# Nanobody designs against a WYL domain-containing protein

The target was a WYL domain-containing protein from unclassified Nitrososphaerota.

Target sequence: MNTSIIRNAIANKEVIEFTYQGYPRVAEPHVYGIKAGKRKILVYQIGGLTSSGKIPDWRLVNIDEISGLRVIKDQKFAGPREYHEANYKDWDTVIASAK

Starting nanobody, numbered sequentially along the chain: EVQLVESGGGLVQPGGSLRLSCTASGMTDGILNMGWYRQAPGNQRELAATILSSGAAGYADSVKGRFTISRDKNTVYLQMNSLKPEDTAVYYCHLLRLRSYLPYENYWGQGTQVTVSS

Predicted complex (target, then binder):
Amino acid sequence: MNTSIIRNAIANKEVIEFTYQGYPRVAEPHVYGIKAGKRKILVYQIGGLTSSGKIPDWRLVNIDEISGLRVIKDQKFAGPREYHEANYKDWDTVIASAK
Amino acid sequence: EVQLVESGGGLVQPGGSLRLSCTASGMTDGILNMGWYRQAPGNQRELAATILSSGAAGYADSVKGRFTISRDKNTVYLQMNSLKPEDTAVYYCHLLRLRSYLPYENYWGQGTQVTVSS
Repeated sequence: MNTSIIRNAIANKEVIEFTYQGYPRVAEPHVYGIKAGKRKILVYQIGGLTSSGKIPDWRLVNIDEISGLRVIKDQKFAGPREYHEANYKDWDTVIASAK
Repeated sequence: EVQLVESGGGLVQPGGSLRLSCTASGMTDGILNMGWYRQAPGNQRELAATILSSGAAGYADSVKGRFTISRDKNTVYLQMNSLKPEDTAVYYCHLLRLRSYLPYENYWGQGTQVTVSS
């Protein structure tokens, strides 16, 4: 996985598409880092499909399970969204975060 | 003003086929994905199929292998094969739009009735 695409999308607030666990997703990437020893991205999924959760909602995604990652050309989200759930905090390392 | 116009619904026998289409007008930019939801009487509206701007498609388990979604610019299609009475529903076109730096928006068509009955 080329993580520069992820870091740049977060820095530039660009919407991304990817497939995760067999479901195509459209999301606003917010944080990339190491959490509980694994490389993860916190995204706000605004479109596509998911197995059991609602859309839109936060998803904590294991980067090693992502496929088909691309930045959607000329699609920048308005700004970082607040998240308060404890599961979205306590990162081992924050590599990139939307401002 | 964004408008979604569906067509292609109708009455068909079990095992038959229908092709739905939906065209978005009043906009030229920012389409992130399009799709089809359906709602049977007494049920909640549920996703049947969605297609991302890349062409990546997703399907509800109940229609997988029988329905095919495709998209050409502002028009989305749903090819529905091997139709069953359980597929009877109003089918709604859905469009997710994002213009840079603005909140994302969801748009819905008025719906088209699909009835599968002998």

All structures and binding effects here are computed and would need confirming by experiment.

## CDR2 and the target's E17

L52N/S53T, in CDR2, was predicted to weaken binding greatly. The binder's L52 had lain against target E17, P24, R25 and V26, while its S53 hydrogen-bonded to E17. The nanobody shifted pose, with N52 only grazing the target and T53 bonding to target R70 instead. Losing leucine's nonpolar surface may have loosened the fit.

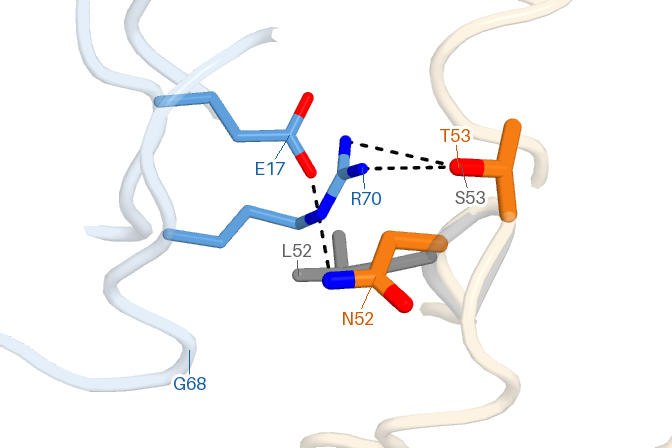
L52N/S53T near target E17, G68 and R70, with the old binder laid onto the new pose (old side chains gray, new orange, target residues blue). These views use one predicted model apiece and draw its polar contacts as dashes; some don't hold up in repeat predictions, and the text doesn't count them.

## CDR3 and the target's D74–A78 loop

L98G/Y101G, in CDR3, was predicted to strengthen binding and became the incumbent. G98 gave up leucine's contacts with target V15 and F77, only brushing Q75, and the backbone hydrogen bond from binder position 101 moved from target K76 to F77. The binder's Y104 gained a hydrogen bond to target E28. Glycine's flexibility may have let CDR3 settle differently, though neither change was tried alone.

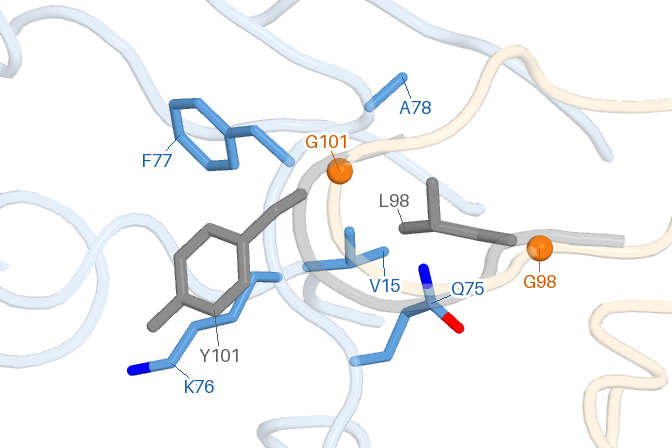
L98G/Y101G with target V15, Q75, K76, F77 and A78.

S100Y/Y104K, also in CDR3, scored far below the incumbent. The binder's S100 had hydrogen-bonded to the backbone of target D74 and K76, whereas Y100 merely leaned on K76. K104 still touched target I46 and bonded to the K76 backbone, but lost tyrosine's hydrogen bonds to E28 and A78. Lysine's positive charge apparently could not stand in for the ring and hydroxyl.

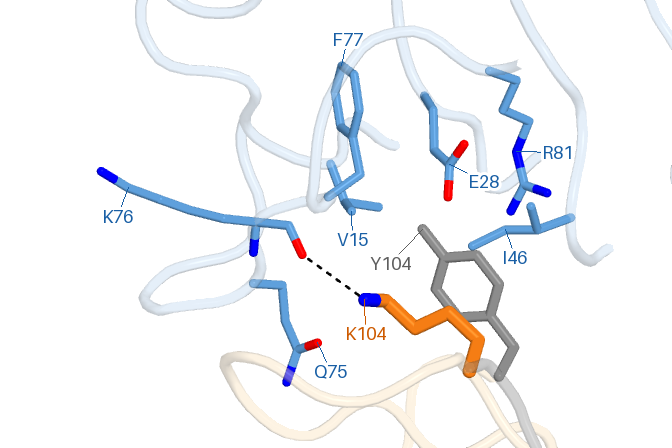
Y104K with target V15, E28, I46, K76 and R81.

For R99T/G101A, the result was a predicted loss. T99 made a backbone hydrogen bond to target Q75, which arginine had only skimmed, but A101 lost glycine's bond to target F77. The binder's S100 also let go of the target backbone. Even a methyl group at 101 may have disturbed this stretch of CDR3.

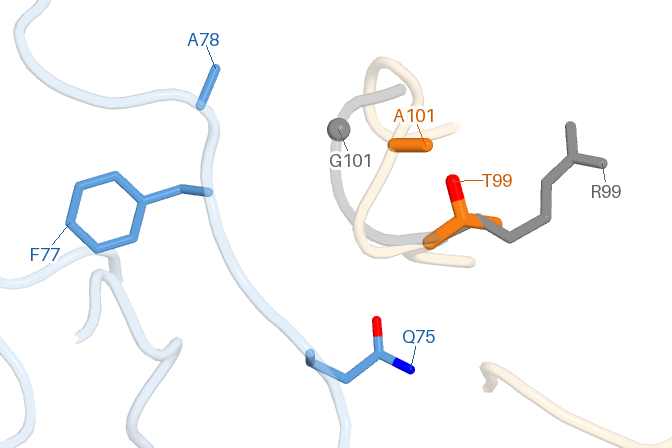
R99T/G101A with target Q75, F77 and A78.

T50D/S100Q, spanning CDR2 and CDR3, brought a large predicted loss. D50 kept threonine's contact with target G48 and added L49, but placed a charge beside these nonpolar residues. Q100 rested against target K76 without serine's hydrogen bonds, perhaps because its polar end lay too far out.

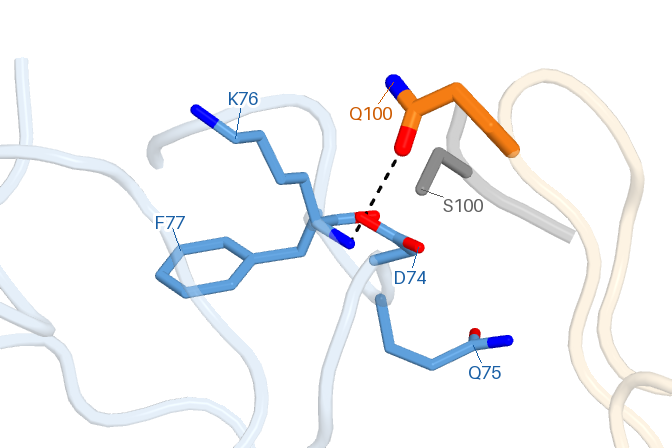
S100Q with target D74, Q75, K76 and F77.

S100I/L102I scored below the incumbent. I100 touched target K76 but had no hydroxyl to offer its backbone. Further along CDR3, I102 lost leucine's backbone hydrogen bond to target A78 and found no lasting contact in its place.

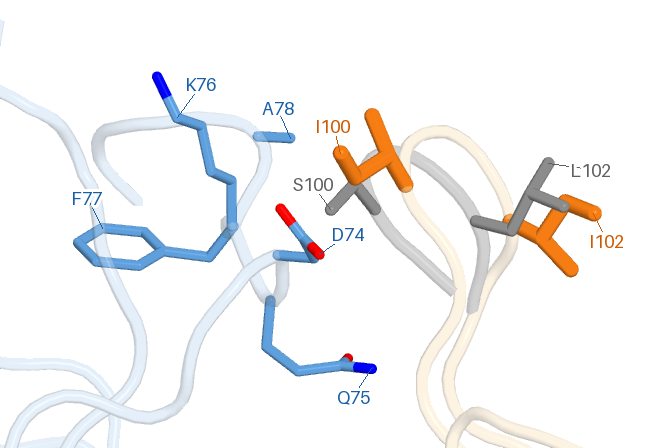
S100I/L102I with target D74, K76 and A78.

T50A/S100T left predicted binding about the same, and the incumbent stayed. T100 preserved the hydrogen bonds to the backbone of target D74 and K76, suggesting that a hydroxyl close to the main chain was what mattered. A50 traded target G48 for L49, and the binder's N33 picked up a bond to the G48 backbone.

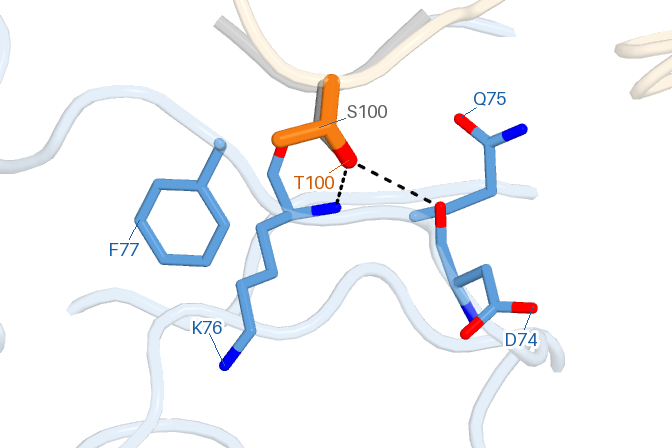
S100T with target D74, Q75, K76 and F77.

With G98D/S100P, binding was predicted to weaken sharply. The complex could not be placed reliably, so the new contacts were unknown. Aspartate added charge where glycine had skirted target Q75, while proline removed serine's hydroxyl and stiffened CDR3. Either could have been responsible.

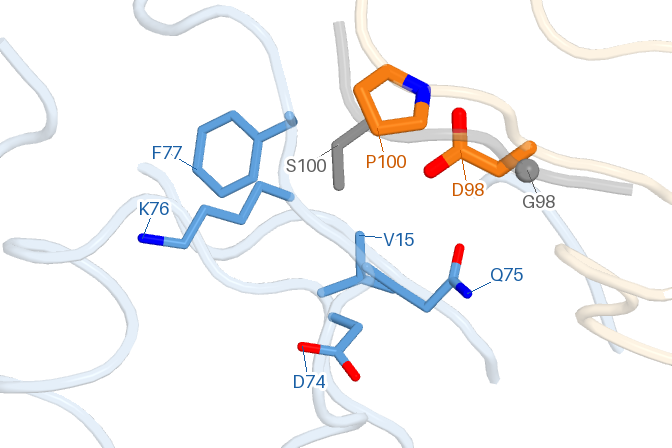
G98D/S100P with target V15, D74, Q75, K76 and F77.

S100D/L102I gave a predicted loss. D100 kept a hydrogen bond to the backbone of target K76 but not D74, and I102 again lost its hold on target A78. A carboxylate cannot donate a hydrogen bond as a hydroxyl does, and may also have been repelled by target D74.

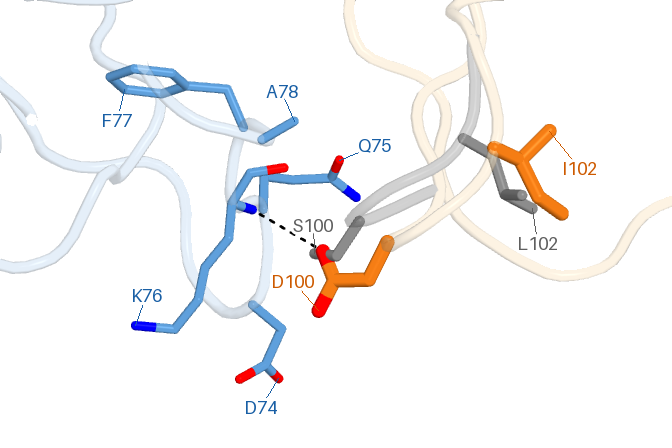
S100D/L102I with target D74, K76 and A78.

## CDR1, CDR2 and their neighbors on the target

S53K/R99Q scored about level with the incumbent and was not carried forward. In CDR2, K53 gave up serine's hydrogen bonds to target E17 and formed no salt bridge despite its charge. In CDR3, Q99 touched target Q75 as lightly as arginine had. The bonds from binder S53 therefore seemed dispensable.

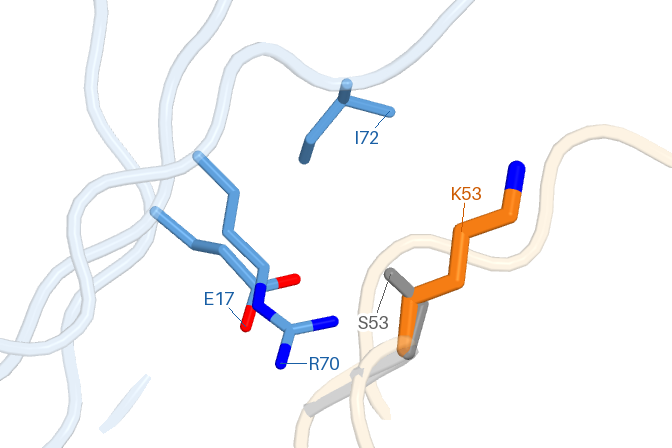
S53K with target E17, R70 and I72.

L52R/L102V was predicted to weaken binding severely, and its binding geometry was too uncertain to interpret. Arginine put a long, charged side chain where leucine had covered target P24 and V26, near the positive R25. Valine replaced the CDR3 leucine that had bonded to target A78, so the cause remained open.

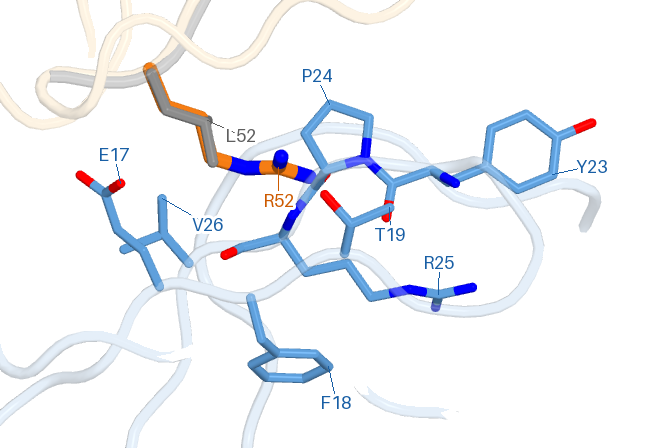
L52R near target E17, P24, R25 and V26, with the variant laid onto the earlier design's pose.

N33L/L102G produced a predicted gain and became the incumbent. In CDR1, L33 sat against target G47, which asparagine had only grazed. G102 lost the backbone bond to target A78, but the binder's S100 and G101 added backbone bonds to target Q75 and K76, and its Y104 reached target V15. In exchange, CDR2 lost some contact with target E17, R25 and V26. Better nonpolar contact, a suppler CDR3, or both may have helped.

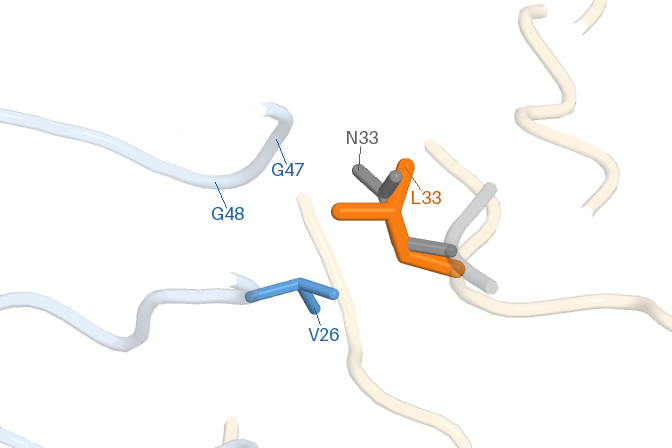
N33L with target V26, G47 and G48.

## The CDR3 contacts, from target A78 to E28

A56G/S100E scored far below this incumbent. In CDR2, residue 56 stayed at the interface's edge near target P24. E100 lost serine's bonds to target D74, Q75 and K76, and the binder's G101 came away from target K76 and F77. Glutamate's length and charge probably unsettled the pairing of the two loops.

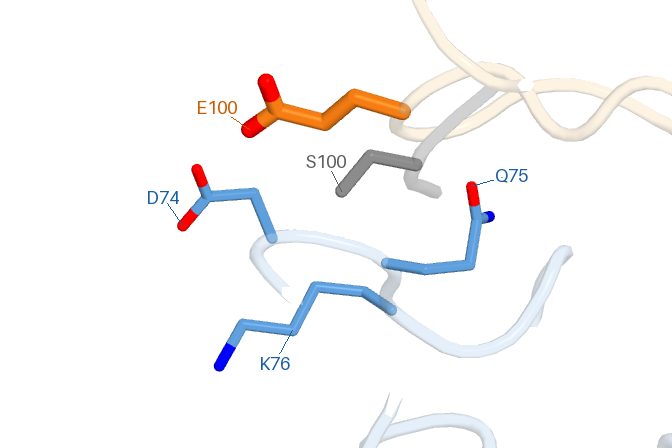
S100E with target D74, Q75 and K76.

S100Y/Y104Q led to a large predicted loss. Y100 again leaned on target K76 without serine's hydrogen bonds. Of tyrosine's target partners, V15, E28, I46 and A78, Q104 retained only I46. Glutamine can form hydrogen bonds but lacks the broad ring that had spanned this patch.

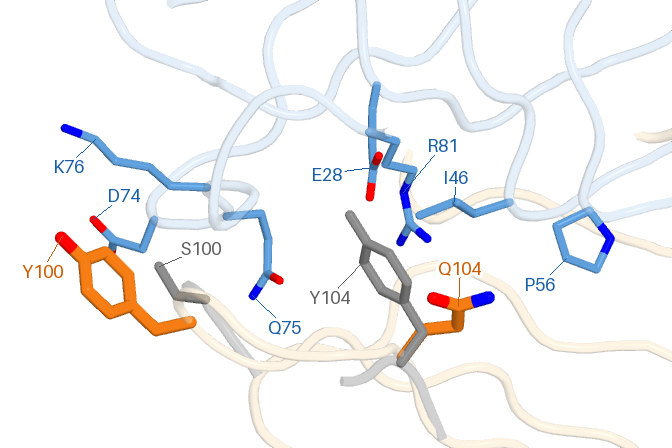
S100Y/Y104Q with target E28, I46, D74, Q75 and K76.

For L52F/Y104D, predicted binding weakened greatly. No dependable arrangement of the complex emerged. Aspartate removed the ring and could have brought a negative charge near target E28, while phenylalanine may have been too bulky for leucine's place beside target E17 and P24.

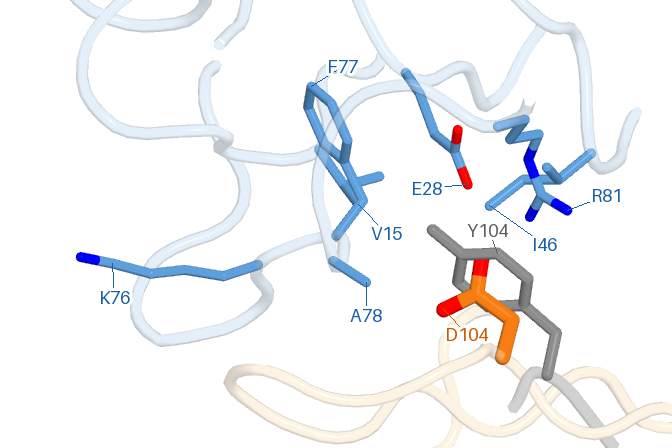
Y104D with target V15, E28, I46 and A78.

S53H/G102F scored below the incumbent. H53, like serine, made only slight contact with target E17. F102 restored the backbone bond to target A78, but the binder's S100 lost its bonds to target D74 and Q75, and its G101 lost the one to K76. Regaining A78 seemed a poor trade for these.

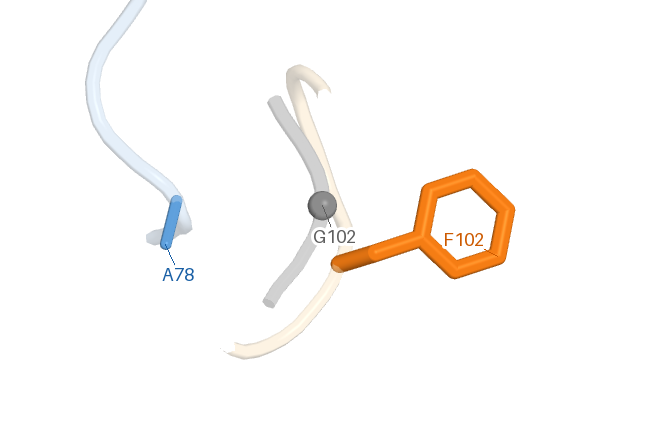
G102F with target A78.

## The whole interface

The best design carried N33L/L98G/Y101G/L102G. It scored far above the starting nanobody, and its interface was predicted with confidence.

Final sequence: EVQLVESGGGLVQPGGSLRLSCTASGMTDGILLMGWYRQAPGNQRELAATILSSGAAGYADSVKGRFTISRDKNTVYLQMNSLKPEDTAVYYCHLLRGRSGGPYENYWGQGTQVTVSS

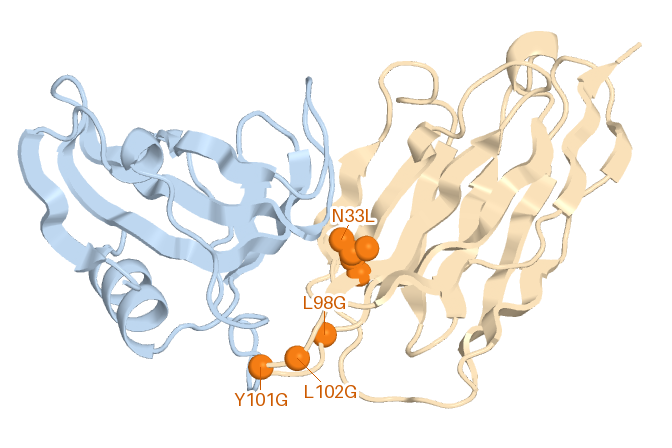
The final complex, with the target pale blue, the binder pale orange and side chains that differ from the start as orange spheres.

The predictions favored a CDR3 that followed the exposed backbone of the target's D74–F77 stretch. That meant a small hydroxyl side chain at binder position 100, serine or possibly threonine, with glycines at 98, 101 and 102. Tyrosine was preferred at binder position 104, where it covered target V15 and I46 and hydrogen-bonded to E28 and the A78 backbone.

Binder leucines supplied much of the remaining contact: L33 at target G47, L52 at target E17 and P24, and the untested L32, L47 and L96 at target V26/I72, L49 and I46, respectively. The binder's S54 held a hydrogen bond to target E17, while positions 53 and 99 looked more tolerant.

The predictions argued against bulky, acidic or proline residues at binder position 100, and against replacing binder L52 or Y104. Because every change came in a pair, these single-position preferences remained inferences.